# Editing a minibinder against a glycerophosphoryl diester phosphodiesterase

The binder covered a surface of loops and short helical stretches on a glycerophosphoryl diester phosphodiesterase from Actinomycetes. Arginines lay along one side, a histidine and a proline in the middle, and methionine and phenylalanine on the other side.

Target sequence: MRTIGSPLGGGPPKVIAHRGSSHDNPEHTLGAYEHAIAEGADGLECDIRLTADRHLVCVHDRRVNRTSDGRGVVSALELAQLEGMDWGSWKALHADDTEQPDRHHAKILTLRQLIRSAMASERKPDLVIETKHPTRYAGEVERRLVNLLGEFDLLRPAPDKPVVRVMSFSSMAIQRIAKLAPHLQRVQLVEVSTSPFFRDGLPANVAIVGPRMGMVRRSPEFVARQHHYGHQVHVWTVDKEPDIELCLQLGVDAIISNRPGLVREMVDVAYAGR

Starting binder, 76 residues: MTEKQRKGAEIHLKEMYELKEELEKLKKEGVEKVKLVVEVGKFYGFYLKVNRSNLPVQDAIEIVEDVIYELKEFLK

Computed backbone of the complex, before any changes:
Amino acid sequence: MRTIGSPLGGGPPKVIAHRGSSHDNPEHTLGAYEHAIAEGADGLECDIRLTADRHLVCVHDRRVNRTSDGRGVVSALELAQLEGMDWGSWKALHADDTEQPDRHHAKILTLRQLIRSAMASERKPDLVIETKHPTRYAGEVERRLVNLLGEFDLLRPAPDKPVVRVMSFSSMAIQRIAKLAPHLQRVQLVEVSTSPFFRDGLPANVAIVGPRMGMVRRSPEFVARQHHYGHQVHVWTVDKEPDIELCLQLGVDAIISNRPGLVREMVDVAYAGR
Amino acid sequence: MTEKQRKGAEIHLKEMYELKEELEKLKKEGVEKVKLVVEVGKFYGFYLKVNRSNLPVQDAIEIVEDVIYELKEFLK
């Protein structure tokens, strides 16, 4: 039985790498995730989509055009077609990097490969996986996700394995995960303070809310309110130092950032001697 | 599923078919890009939102088709 004002968010927030260490590396590439682990991220966040031949790949956009040299819709392309594209060279932080084109070349990353990378690391970072809706495959995304996680025995917490957390804006996706794999952690993503989840509560069996940073900045009392209801608060996407500082002051439970190294440093400084 | 949830989803499904027809008409008229704003289930526990600017009309049609499919799955 909880006491009134049970302290949630009193310890350091988890540092979650949004699409990897993606400020400095091309998003959703194995290299971006390797850098995130080296920078001390507690978890690796990805967006997943199904290919036409039903492979789960780490891609945020419906189309491949922004983050690859290809064109087309992920759900209409087969994995082999995606493997023929360069997923790294679009990220040109410095003009001189063009002198070594293979240095920035990256292959498409499947969720299977990301899971293997996390499990192979000594840190065993959390796997924070977002399903995207609407999609032509509807609930098949969640079914395929659960099947893949089952292959790695990741459907239940275990001491030497990554903790898995599934996120979605779709309440139906969250309900599907609750039914298919009730021991997975689930996050209801929200963008605005007028979301139905402020009035009607979170879906059943969901104890984590994922508000956008702008929402938290406009309504910082949201964090204490969610903590009062016993919910964790995982904020995205937090890249600017003033926003990181605000999240620390508010006691959020996770900070999802394109700059996990910076967040790691600021969290460590804030909690030094604690 | 509550009766309110079912009725709300059925209304939105019909609206999505109407929106698809409108987008197909715009495509035939030569419109190249649209802003697509769709928000379904806000008040009945199924929540799905699309807010996309500068979207090729064919992409908008396909996204609306995806919403239709998701609503039909919800109604089963």

All structures and outcomes here were computed, with each effect resting on how a model rated the predicted interface, and nothing was measured. Each candidate was one edit to the running best and was compared with it.

## Leucine in place of Val50

The binder's Val50, in its second strand, rested against target Pro134. With leucine there, the candidate ranked about the same. Leucine kept that contact, suggesting room for either aliphatic side chain, while binder Glu70 lost its salt bridge to target Arg176. Valine stayed.

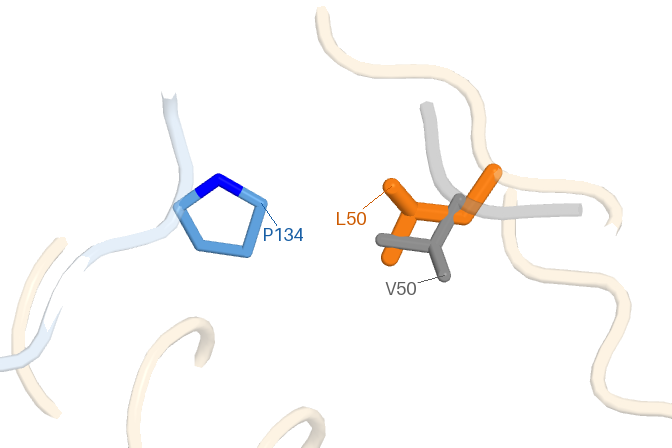
Leucine in place of Val50 beside target Pro134, with the old side chain gray, the new one orange and target residues blue. The close-ups each come from a single predicted structure, whose polar contacts are dashed; some don't hold up in repeat predictions, and the text doesn't count them.

## Alanine in place of Lys42

Lys42 sat in a binder loop and had no steady contact with the target. Alanine was predicted to bind far more tightly, and this candidate became the running best. Ala42 formed a backbone-to-backbone hydrogen bond with target Phe197, and binder Glu73 gained a salt bridge to target Arg143. Removing the long, charged side chain probably let the loop settle against the target.

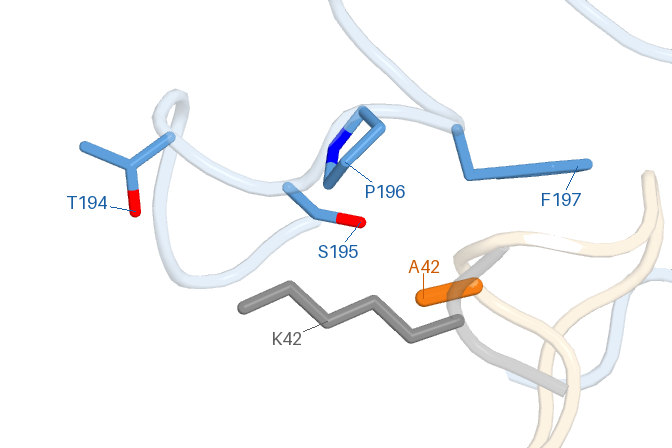
Alanine in place of Lys42, with target Thr194, Ser195, Pro196 and Phe197.

## Leucine in place of Glu73

Glu73, on the binder's second helix, touched target Ala138, hydrogen-bonded to the Gly139 backbone and formed salt bridges with Arg143 and Arg176. Leucine was expected to reduce affinity and was dropped. It only grazed Ala138, and a hydrocarbon side chain probably could not make up for the lost polar pairings.

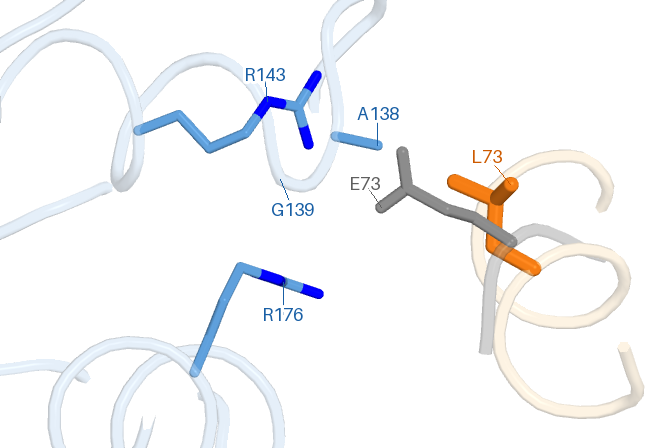
Leucine in place of Glu73, with target Ala138, Gly139, Arg143 and Arg176.

## Valine in place of Glu70

The binder's Glu70, also on the second helix, lay against target His133, Pro134 and Ala138. It hydrogen-bonded to His133 and the Thr135 backbone and paired with Arg176. The calculation strongly disfavored valine. The model could not place this binder reliably, so there were no new contacts to read, but valine has neither glutamate's reach nor its hydrogen-bond acceptors.

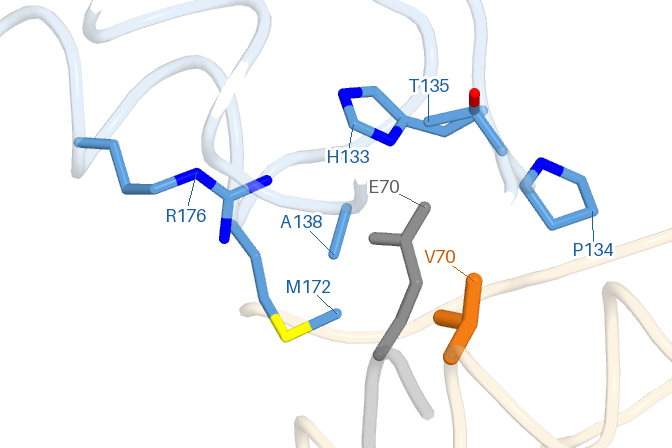
Valine in place of Glu70, with target His133, Pro134, Thr135, Ala138, Met172 and Arg176.

## Tyrosine in place of Glu62

Earlier in that helix, Glu62 formed a salt bridge with target Arg62. The tyrosine candidate ranked far lower. Its ring merely brushed the arginine, and binder Tyr47 lost its backbone-to-backbone bond with target Ser171. Losing the charge pair may have shifted the binder more widely.

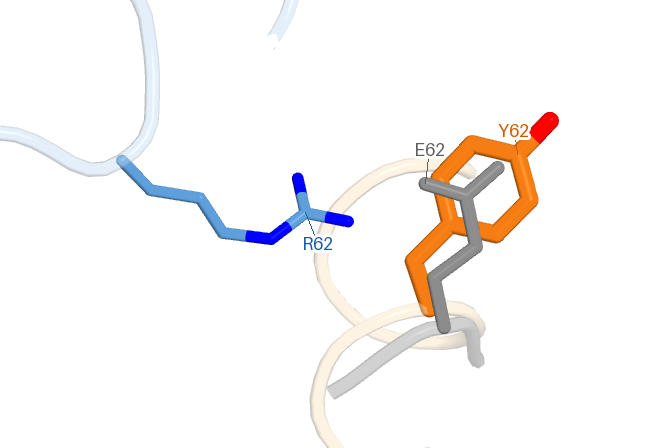
Tyrosine in place of Glu62, beside target Arg62.

## Alanine in place of Gly45

Gly45, in the binder loop, made only faint contact with target Gln175 and Phe197. Alanine was predicted to weaken binding. It lightly touched Ser171 and Met172, and binder Tyr44 and Tyr47 gained contact with target Pro196, but Glu73 lost its links to target Gly139 and Arg143. Even a methyl group may have altered how the loop sat.

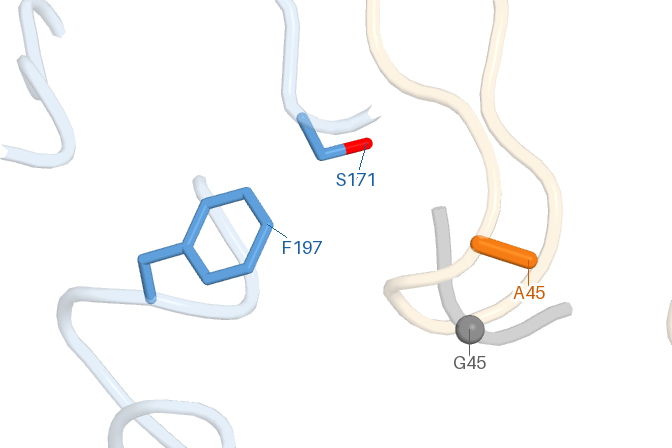
Alanine in place of Gly45, with target Ser171 and Phe197.

## Lysine in place of Glu70

This edit reversed the charge of the binder glutamate that bonded to target His133, Thr135 and Arg176. Lysine was expected to reduce affinity sharply, and no trustworthy placement emerged. Like valine, it cannot accept those hydrogen bonds, and nearby arginines would probably repel it.

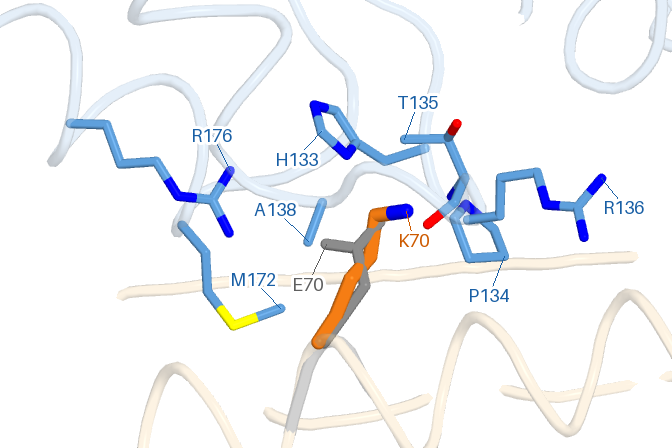
Lysine in place of Glu70, laid onto the earlier design's pose, with target His133, Pro134, Thr135, Arg136, Ala138, Met172 and Arg176.

## Asparagine in place of Asp66

Asp66, on the binder's second helix, nestled against target Pro134, Thr135 and Arg136. The asparagine candidate was predicted to bind much more weakly. Asn66 kept Pro134 and Thr135, but both it and binder Tyr69 lost Arg136. Since asparagine is nearly the same shape, the negative charge probably mattered, although Asp66 had shown no salt bridge.

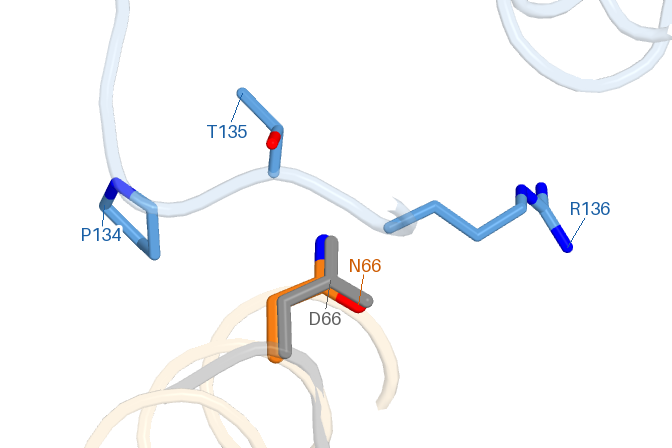
Asparagine in place of Asp66, with target Pro134, Thr135 and Arg136.

## Isoleucine in place of Asp66

Here a branched hydrocarbon replaced the binder aspartate lying along target Pro134 to Arg136. It was heavily disfavored by the calculation, and the binder's position was left uncertain. That again fit a preference for an acid beside Arg136.

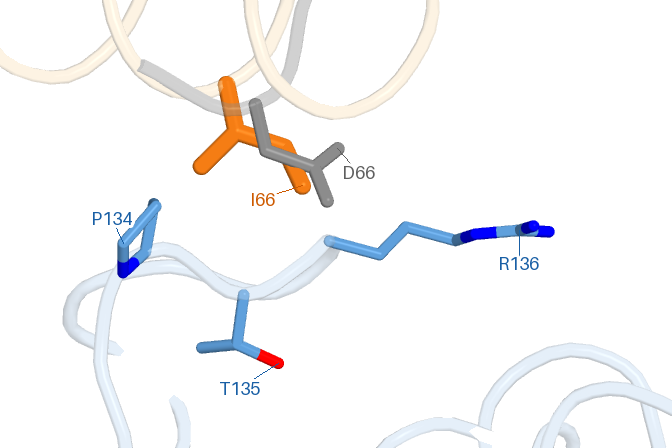
Isoleucine in place of Asp66, with target Pro134, Thr135 and Arg136.

## Asparagine in place of Gly45

The binder's loop glycine, which only skimmed target Gln175 and Phe197, received a polar side chain. This candidate ranked lower. Asn45 grazed target Ser171, Met172 and Gln175, and binder Phe46 gained a backbone hydrogen bond to Ser171. As with alanine, however, Glu73 let go of target Gly139 and Arg143, suggesting that the loop needed glycine's small size or backbone freedom.

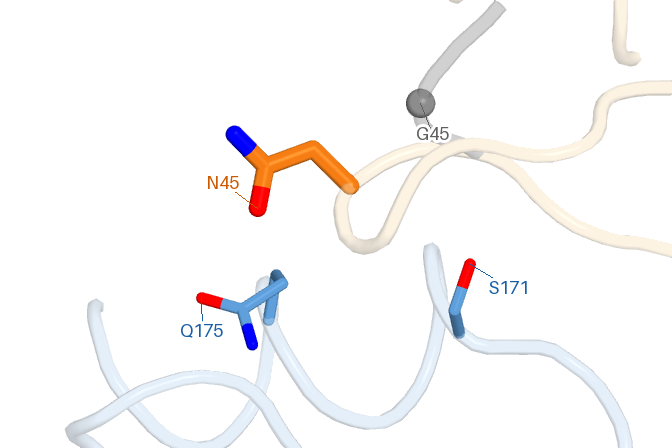
Asparagine in place of Gly45, with the old binder laid onto the new pose and target Ser171 and Gln175 drawn.

## Isoleucine in place of Leu48

Leu48, in the binder's second strand, touched target His133, Pro134 and Met172. Its isomer was predicted to weaken binding greatly. Ile48 reached only Pro134, and neighboring Tyr47 lost its backbone hydrogen bonds to target Ser171. Branching closer to the backbone apparently spoiled the fit despite similar hydrophobicity.

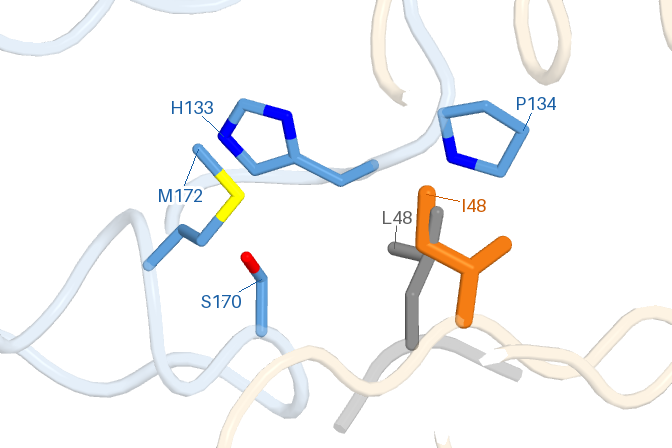
Isoleucine in place of Leu48, with target His133, Pro134, Ser170 and Met172.

## Asparagine in place of Glu62

A shorter, neutral side chain replaced the binder glutamate paired with target Arg62. Asparagine was expected to reduce affinity, though less than tyrosine had. It scarcely reached the arginine, and other contacts held. Both results pointed to the salt bridge, with tyrosine's bulk perhaps adding a further cost.

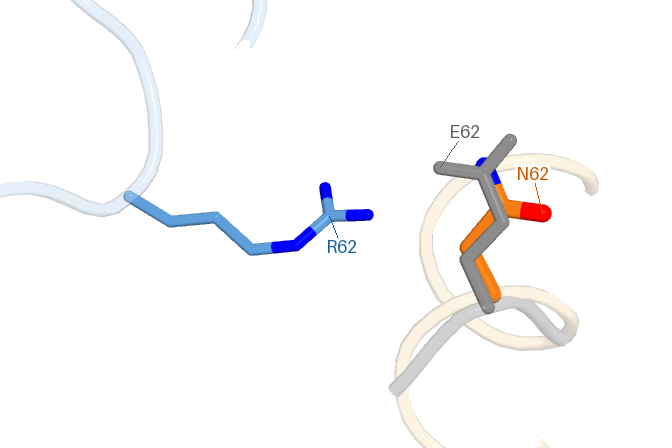
Asparagine in place of Glu62, beside target Arg62.

## Arginine in place of Phe74

Phe74, near the end of the binder's second helix, leaned on target Met172. With arginine, the candidate ranked much lower. Arg74 still touched Met172, but binder Leu48 no longer did, and Tyr47 lost target Phe197 and its backbone-to-backbone bond with Ser171. A charge probably disturbed the nonpolar cluster around the methionine.

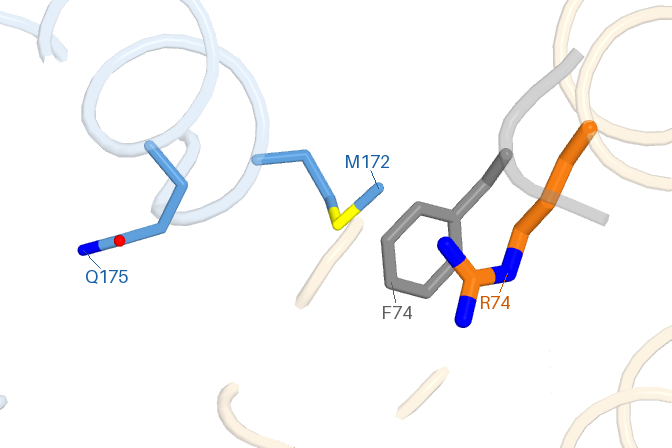
Arginine in place of Phe74, with target Met172 and Gln175.

## Proline in place of Lys49

Lys49, in the binder's second strand, formed a salt bridge with target Glu191. Proline was predicted to strengthen binding, and the candidate became the running best, retaining Ala42. Pro49 sat against target Phe169, while the Glu191 pairing and binder Glu73's bridge to target Arg143 disappeared. Contact between the rings, and perhaps a stiffer backbone, seemed to outweigh those losses.

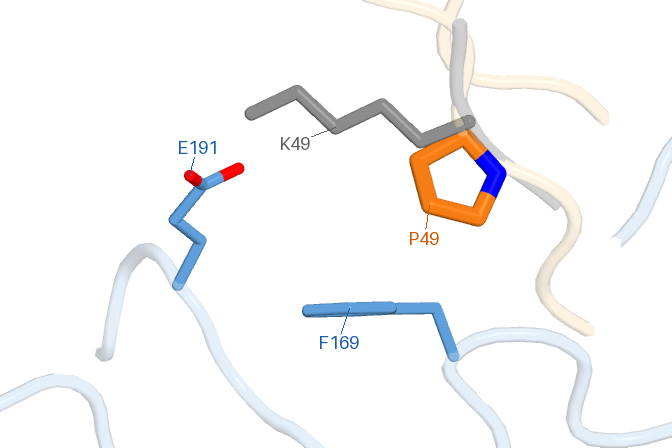
Proline in place of Lys49, with target Phe169 and Glu191.

## Methionine in place of Tyr69

Tyr69, on the binder's second helix, covered target Arg136, Tyr137 and Ala138. Methionine left predicted affinity essentially unchanged, so tyrosine stayed. Met69 only brushed Arg136 and Ala138. In possible compensation, binder Asp66 gained a hydrogen bond to the Arg136 backbone and Glu73 paired again with target Arg143.

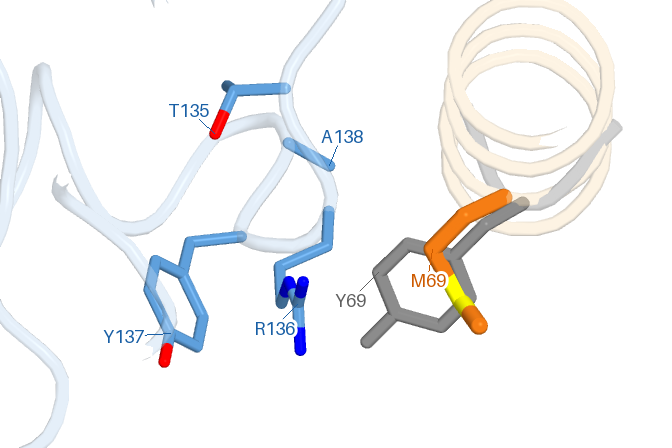
Methionine in place of Tyr69, with target Thr135, Arg136, Tyr137 and Ala138.

## Tyrosine in place of Asp66

An aromatic ring replaced the binder aspartate beside target Pro134, Thr135 and Arg136. The calculation disfavored it, and it was dropped. Tyr66 touched the same residues, but binder Ala42 lost its backbone bond with target Phe197, and Ile63 and Tyr69 lost target Arg62 and Arg136, respectively. Like the other replacements here it lacked the charge, for which the ring's contacts may have partly compensated.

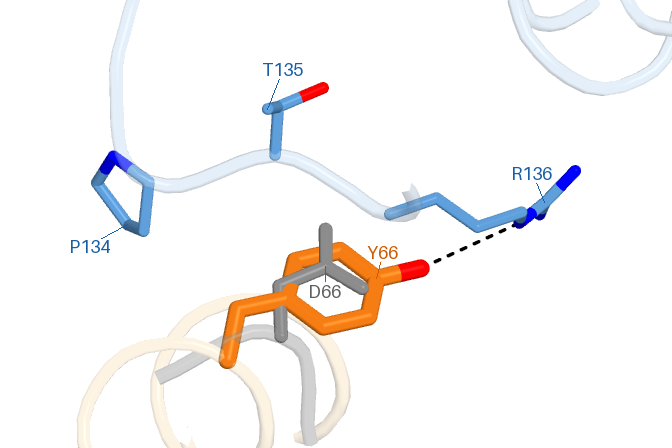
Tyrosine in place of Asp66, with target Pro134, Thr135 and Arg136.

## The resulting binder and what the target wants

The best design carried alanine in place of Lys42 and proline in place of Lys49. It ranked far higher than the start, with a confidently predicted interface.

Final binder: MTEKQRKGAEIHLKEMYELKEELEKLKKEGVEKVKLVVEVGAFYGFYLPVNRSNLPVQDAIEIVEDVIYELKEFLK

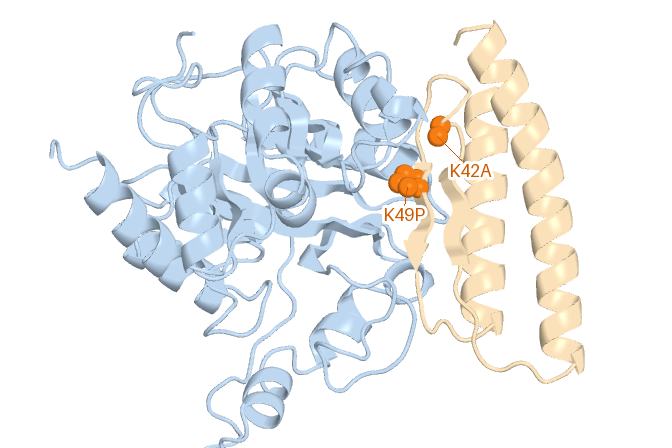
The whole final complex, with the target pale blue, the binder pale orange and the side chains changed from the start as orange spheres.

Along the binder's second helix, the predictions favored acids: Glu70 bonding to target His133 and Thr135, Asp66 beside Arg136, Glu62 paired with Arg62, and Glu73 near Arg143 and Arg176. Every replacement at these positions ranked lower, even though Glu73's bridges came and went. Binder Asp59 also paired with target Arg62 and Arg63 but was never varied.

Around target Met172 and Phe169, the predictions favored well-fitted nonpolar side chains: the binder's Leu48, Phe74 and Pro49. In the loop they favored small residues, Ala42 and Gly45, with the backbones of Ala42 and Tyr47 bonding to target Phe197 and Ser171. Binder positions 50 and 69 tolerated leucine and methionine, respectively.

On these predictions, a binder should avoid neutralizing or reversing the helix acids, adding a side chain at 45, branching near the backbone at 48, or placing a positive charge at 74.